Client: The target is a fibronectin type-III domain-containing protein from Verrucomicrobiota.

Target sequence: MLDLSISGDQVYVNWGWQGYSAFLDQCELQVDRADSKGFVMLAIDTTPGYTDTQPFPSAPAKWTYQAIYRVADNRVGQWSNAVSIAVGV

Starting minibinder sequence: GIVNVNLVGRNLEIPVKLPGLTEKTIDAAVDAARKALKEDPSAKAFKKAVKYLKKAAKKYGLSKKEKKVSYTFLKMLFAYQFANSQ

Co-folded model of the target and the binder:
């Protein structure tokens, strides 16, 4: 599952293979930045963990993240539970 | 396309974009998965499944390219089985 933290002025997305890297290829990360765009692509990542480098907004906001594994660029299984973190000011 | 597979008592509908996926590459991967999966998917079960896939590749006469496609599909079978066990 996803775990979020603030590292410096950035969100760190703590994700991992859960011991199943032998049959998983990628992790697709998406973020909803509370900007009326909904979930958008953040990264397709092959190494556990990801730093979201988007600068924080000047007003408080809640950013929400979700992930799905991929095999050979095919999404497999289900999206993770969405997890949120407060950012800004 | 969608591939329908019954595996460990579950019917899986697998949306897949995998060039070269054919009935025999699917059958080889499914045979291997069925022999290896008695419990939840694991790295150990996957290693066993890969060994069974080598035998299934001979049984179904898979070419080198077909073996790669079948191996990738075997990974997808395990990934979906893992997702369903959560």
């Amino acid at each position: 599952m996803l775990d979020l933290s603030i590292s410096g002025d950035q969100v760190y997305v703590n994700w991992g293979w859960q011991g199943y890297s032998a049959f998983l290829d990628q992790c697709e990360l998406q973020v909803d930045r509370a900007d009326s765009k909904g979930f958008v692509m953040l990264a397709i990542d092959t190494t556990p963990g990801y730093t979201d480098t988007q600068p924080f907004p000047s007003a408080p906001a809640k950013w929400t993240y979700q992930a799905i594994y991929r095999v050979a660029d095919n999404r497999v299984g289900q999206w993770s539970n969405a997890v949120s973190i407060a950012v800004g000011v | 396309g969608i591939v329908n597979v019954n595996l460990v008592g579950r019917n899986l509908e697998i949306p897949v974009k995998l060039p070269g996926l054919t009935e025999k590459t699917i059958d080889a991967a499914v045979d291997a998965a069925r022999k290896a999966l008695k419990e939840d998917p694991s790295a150990k079960a996957f290693k066993k499944a890969v060994k069974y896939l080598k035998k299934a590749a001979k049984k179904y006469g898979l070419s080198k390219k077909e073996k790669k496609v079948s191996y990738t599909f075997l990974k997808m079978l395990f990934a979906y089985q893992f997702a369903n066990s959560q």

Consultant: Every structure and outcome here is a computer prediction, with no laboratory measurement behind it.

Client: Binder Phe46, in helix 2, rests against target Ala22 and Phe23. Is it true that F46L would leave binding unaffected?

Consultant: No, predicted binding drops sharply, and the model cannot place the mutant on the target with confidence. Leucine is still hydrophobic, but it lacks a flat ring, which suggests that this target loop needs an aromatic face to lie against.

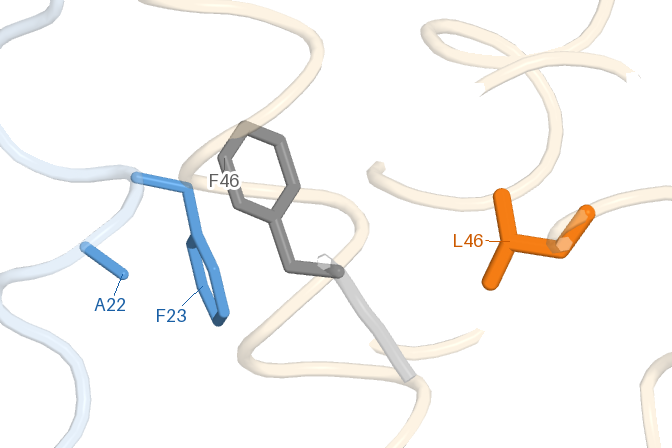
F46L laid onto the starting design's pose beside target Ala22 and Phe23, with the old side chain gray, the new one orange and target residues blue. Here and below, any dashes link polar atoms that lie close in one sampled model; the text goes by what most predictions agree on, which may be fewer bonds.

Client: Binder Lys75, in helix 3, lies against target Phe23 and Val71 and forms a salt bridge with Asp25. Does K75H make a better or a worse binder?

Consultant: A far worse one in the prediction, with no reliable bound structure. Lysine offers a long carbon chain to the hydrophobic residues and a positive tip to the aspartate. Histidine is shorter and mostly uncharged, so it probably cannot do both jobs.

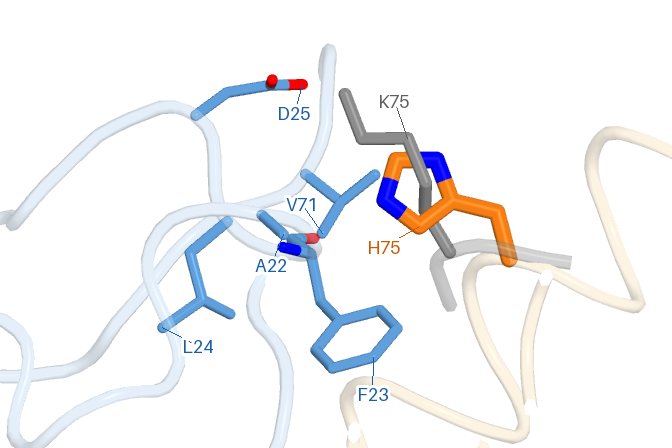
K75H, with target Ala22, Phe23, Leu24, Asp25 and Val71.

Client: Binder Ala79, one helical turn along, touches target Val76. What does A79R do to binding?

Consultant: Decline, and the predicted loss is large. No trustworthy arrangement of the complex emerges. My inference is that alanine lets the helix sit close to the target, where a long, charged arginine finds too little room.

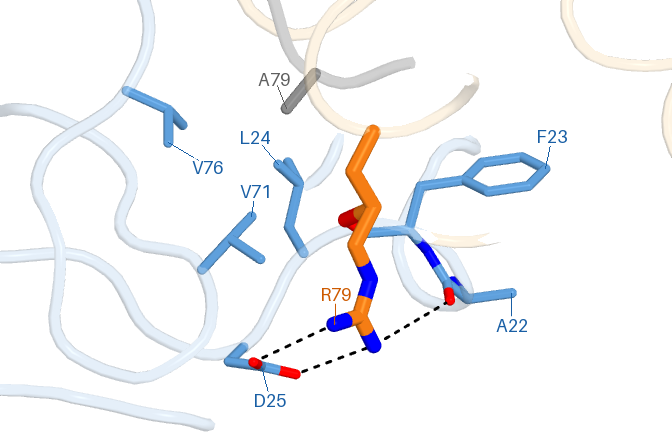
A79R, with target Ala22, Phe23, Leu24, Asp25, Val71 and Val76.

Client: Binder Met76, also in helix 3, contacts target Val71, Asn74 and Val76. Is binding preserved, improved or reduced following M76I?

Consultant: Improved, as modelled, so this mutant becomes the working design. Isoleucine touches the same three residues, but the binder shifts on the target. Binder Ala43 now meets target Tyr20 and Phe23, and binder Ala83 trades target Gly77 for Tyr20. Binder Tyr80 loses its hydrogen bond to the target's Arg75 backbone, and binder Phe82 leaves target Tyr69. A compact, branched side chain may fit the two valines better than flexible methionine, though the gain could also come from the overall shift.

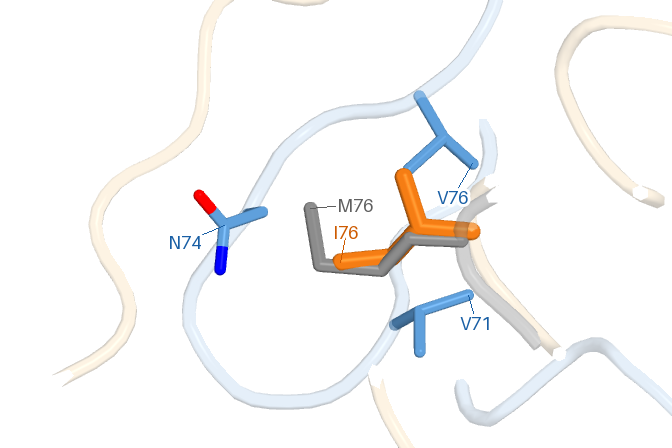
M76I, with target Val71, Asn74 and Val76.

Client: Binder Ser85, in the C-terminal tail, only grazes target Gln18 and Tyr69. What's the likely effect of S85A?

Consultant: Likely no real change, so serine stays. The alanine brushes target Gln78 and Trp79 instead. Neither side chain engages the target much, which would explain why removing the hydroxyl matters so little.

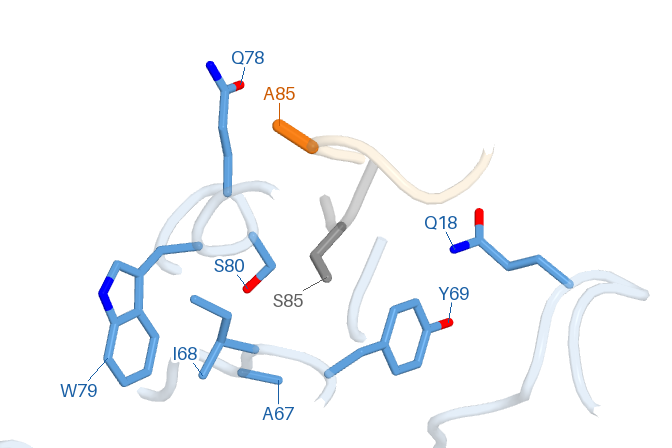
S85A, with target Gln18, Ala67, Ile68, Tyr69, Gln78, Trp79 and Ser80.

Client: Binder Tyr80, in helix 3, lies over target Val76 and Gly77. Would Y80W leave binding unaffected?

Consultant: No, binding is predicted to rise, and Trp80 joins Ile76 in the working design. Its partners are unchanged, so the contacts alone don't explain the gain. Glycine leaves the target backbone exposed, and the broader indole ring may cover it and the adjacent valine more fully. The tyrosine had also already lost its hydrogen bond, leaving little to give up.

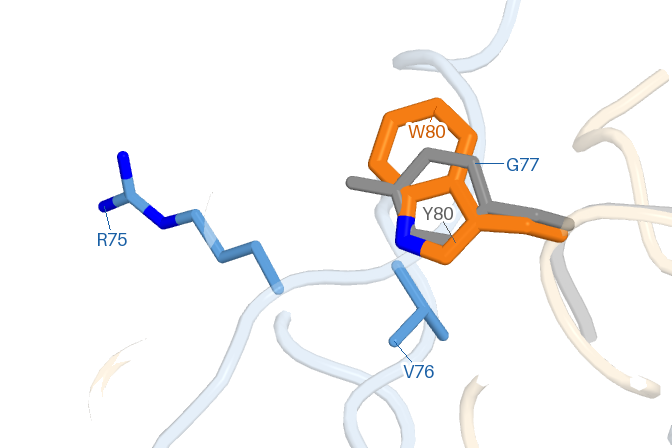
Y80W, with target Arg75, Val76 and Gly77.

Client: The binder's last residue, Gln86, makes only glancing contact with target Met1, Gln18, Ser80 and Asn81. Is the Q86L mutant a better or a worse binder?

Consultant: A better one by prediction, and the mutation is carried forward. Leu86 settles against target Ala67, Ile68, Tyr69 and Ser80, and forms a backbone-to-backbone hydrogen bond with target Met1. Its neighbors engage too: binder Asn84 pairs its backbone with that of target Gln78, and the backbone of binder Ser85 bonds to target Gln18. The leucine appears to anchor the tail on a largely hydrophobic patch that suits glutamine poorly, positioning the nearby backbone for hydrogen bonding.

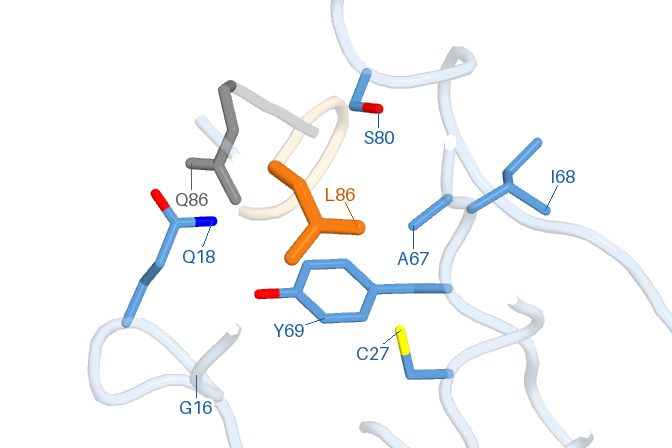
Q86L, with target Gly16, Gln18, Cys27, Ala67, Ile68, Tyr69 and Ser80.

Client: Binder Ala83, just past helix 3, now sits against target Tyr20, Leu24 and Tyr69. How would you sum up A83M?

Consultant: A predicted decline, so alanine stays. Methionine keeps those three partners, but binder Ile76 loses contact with target Val76, and binder Leu86 with target Ile68. Accommodating its long chain may nudge the binder enough to loosen the packing on either side.

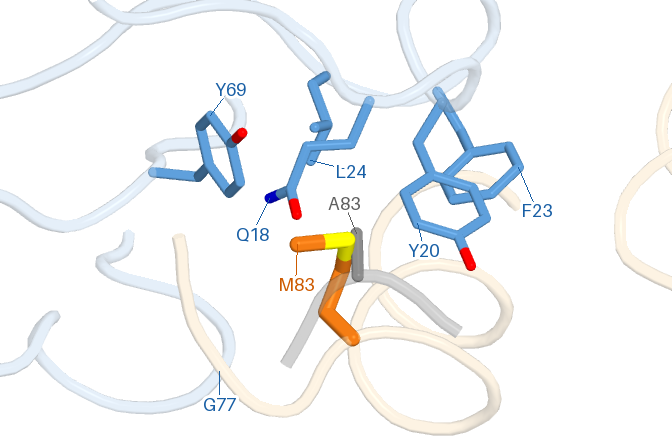
A83M, with target Gln18, Tyr20, Phe23, Leu24, Tyr69 and Gly77.

Client: Back to binder Phe46, still against target Ala22 and Phe23. Does F46W preserve, improve or reduce binding?

Consultant: Computed binding is preserved, and the working design keeps phenylalanine. Tryptophan meets the same two residues. Set beside the leucine result, this suggests that an aromatic face matters here, while a larger one adds little.

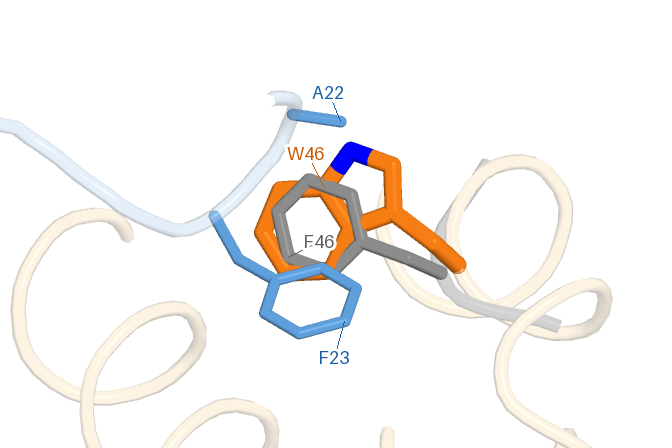
F46W, with target Ala22 and Phe23.

Client: Binder Lys17, in a loop, hydrogen-bonds through its backbone to target Asn74. What should I expect from K17Q?

Consultant: Essentially no change in predicted binding, so it isn't adopted. Glutamine makes the same bond. Since that bond uses the main chain, the lysine's positive charge appears dispensable.

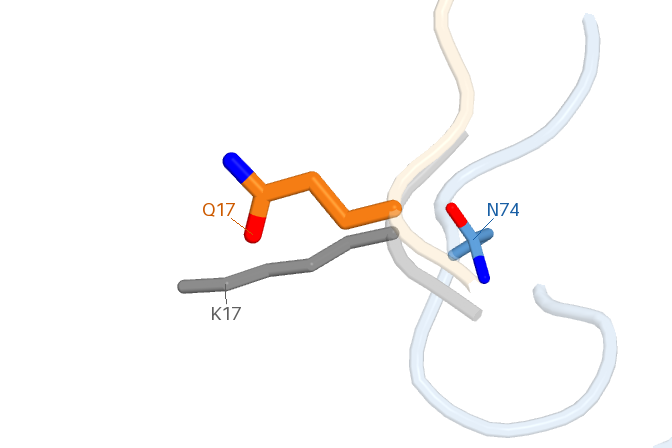
K17Q, with target Asn74.

Client: Binder Phe78, in helix 3, leans on target Phe23. Is it true that F78L would leave binding unaffected?

Consultant: Yes, essentially unaffected in the model, and Phe78 remains. Leucine still reaches target Phe23. The same substitution is very costly at binder position 46, so two phenylalanines touching one target residue can have different requirements. Here, hydrophobic bulk without a ring seems sufficient.

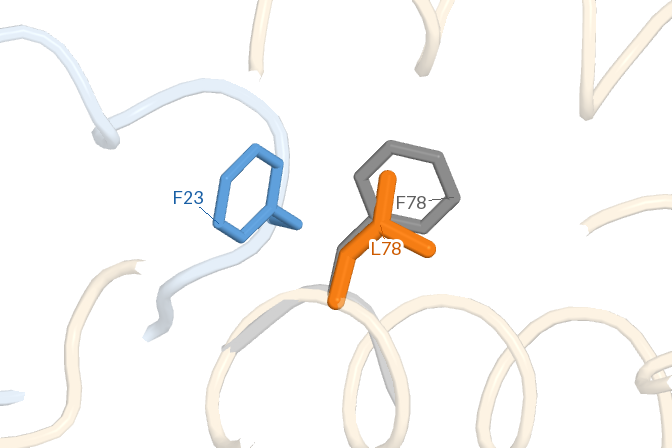
F78L, with target Phe23.

Client: Take binder Lys17 again, with its backbone bond to target Asn74. Does K17R give a better or a worse binder?

Consultant: Neither; predicted binding stays comparable, and lysine is retained. Arginine keeps the bond, as glutamine does. Charged and neutral side chains perform alike, which fits a position that contributes through its backbone.

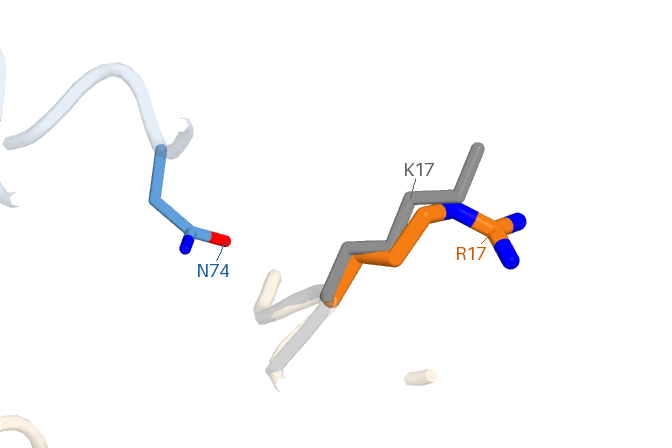
K17R, with target Asn74.

Client: Binder Ile76 contacts target Val71, Asn74 and Val76 in the working design. What is the consequence of I76Y?

Consultant: Decline, according to the prediction, so isoleucine stays. Tyrosine still touches target Val71 and Asn74 and even adds a hydrogen bond to the latter, but it loses target Val76. Together with the methionine result, this suggests that a compact hydrophobic fit against both valines is worth more than an extra polar contact.

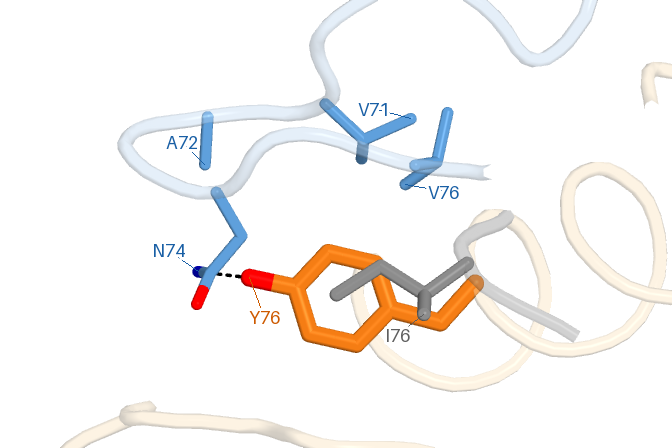
I76Y, with target Val71, Ala72, Asn74 and Val76.

Client: Binder Val16, in strand 2, has just a faint contact with target Asn74. Is binding preserved, improved or reduced with V16L?

Consultant: Preserved, as computed, and the working design is unchanged. Leucine also only skims target Asn74. Binder Ile76 loses its contact with that asparagine at no evident cost, which hints that the valines are its more important partners.

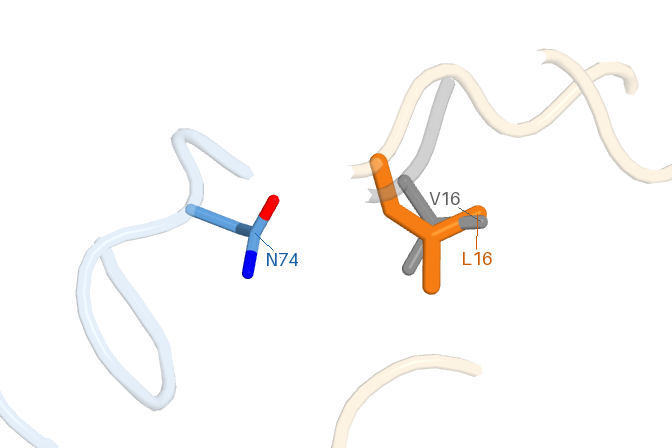
V16L, with target Asn74.

Client: And the likely effect of V16I, at that same binder valine bordering target Asn74?

Consultant: Likely no real change, so valine is kept. Isoleucine makes similarly slight contact. This position seems too peripheral for one more carbon to matter, whichever way the side chain branches.

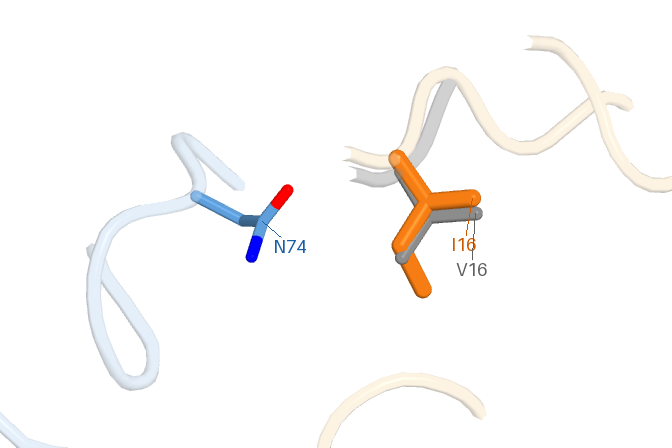
V16I, with target Asn74.

Client: Binder Phe82, at the end of helix 3, rests on target Tyr20 and Phe23. Would binding be unaffected by F82L?

Consultant: Yes, the prediction is about the same, and phenylalanine stays. Leucine holds both contacts and adds a hydrogen bond from its backbone to target Tyr20. Either the ring is unnecessary or the new bond offsets its loss; this mutant can't separate the two.

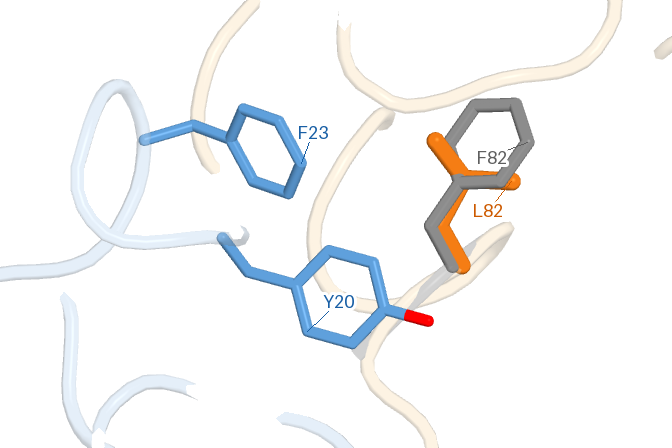
F82L, with target Tyr20 and Phe23.

Client: What about F46Y, where the binder's phenylalanine meets target Ala22 and Phe23? Better or worse?

Consultant: Neither; modelled binding is comparable, so Phe46 stays. Tyrosine keeps both contacts, and its hydroxyl gains no hydrogen bond to the target. All three aromatic residues perform similarly while leucine falls far behind, strengthening the inference that the ring is what counts.

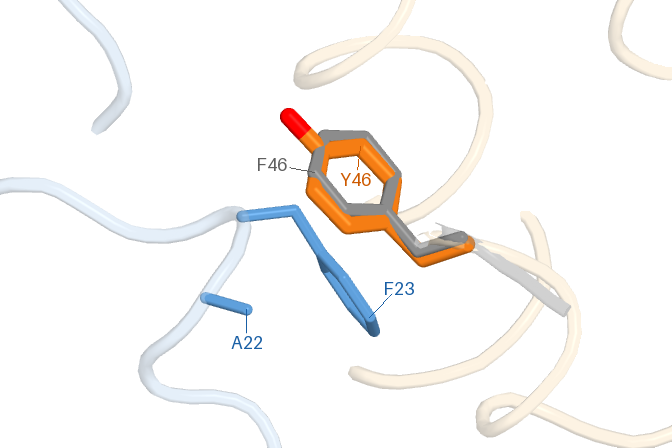
F46Y, with target Ala22 and Phe23.

Client: Binder Ala83 touches target Tyr20, Leu24 and Tyr69. What binding change comes with A83I?

Consultant: None to speak of in the prediction, so alanine is retained. Isoleucine keeps those contacts and also reaches target Phe23, without benefit. The site evidently accepts something larger than alanine, so methionine's difficulty is probably its length or shape.

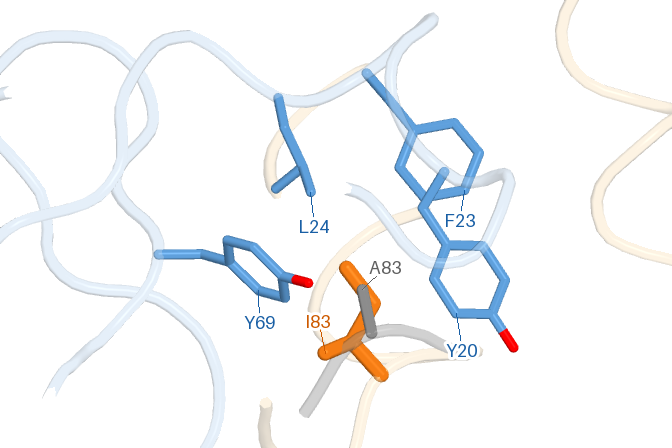
A83I, with target Tyr20, Phe23, Leu24 and Tyr69.

Client: Which design comes out best overall?

Consultant: The one carrying M76I+Y80W+Q86L. Its predicted binding is far better than the starting design's, and its interface is modelled with confidence.

Final sequence: GIVNVNLVGRNLEIPVKLPGLTEKTIDAAVDAARKALKEDPSAKAFKKAVKYLKKAAKKYGLSKKEKKVSYTFLKILFAWQFANSL

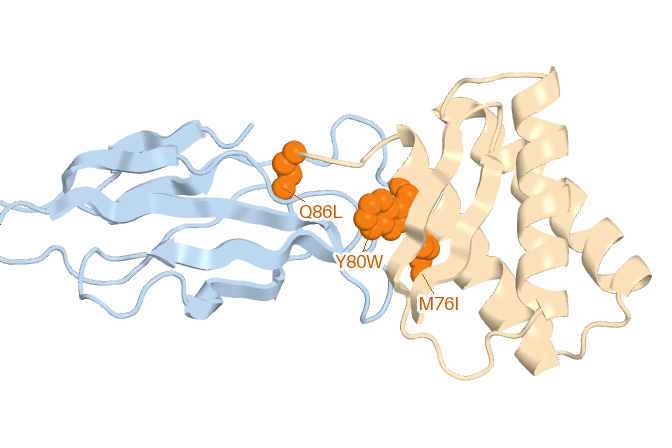
The whole final complex, with the target pale blue, the binder pale orange and the side chains that differ from the start as orange spheres.

Client: So what does this target want from a binder?

Consultant: The predictions favor hydrophobic packing over three neighboring areas. At the target loop containing Tyr20, Ala22 and Phe23, they favor an aromatic ring at binder position 46, supported by phenylalanine or leucine at 78 and 82 and alanine or isoleucine at 83. Binder Lys75 spans toward the second area, touching target Phe23 and Val71 while pairing with Asp25.

Along target Val71, Val76 and Gly77, they favor compact isoleucine at binder position 76, small alanine at 79 and broad tryptophan at 80. At target Ala67, Ile68 and Tyr69, they favor leucine at binder position 86, with backbone hydrogen bonds helping to hold the tail. Binder positions 16, 17 and 85 tolerate the substitutions tried.

The models argue most strongly against leucine at binder position 46, histidine at 75 and arginine at 79, and also against tyrosine at 76 and methionine at 83. An added contact or hydrogen bond does not by itself improve predicted binding, especially when existing packing is lost in exchange.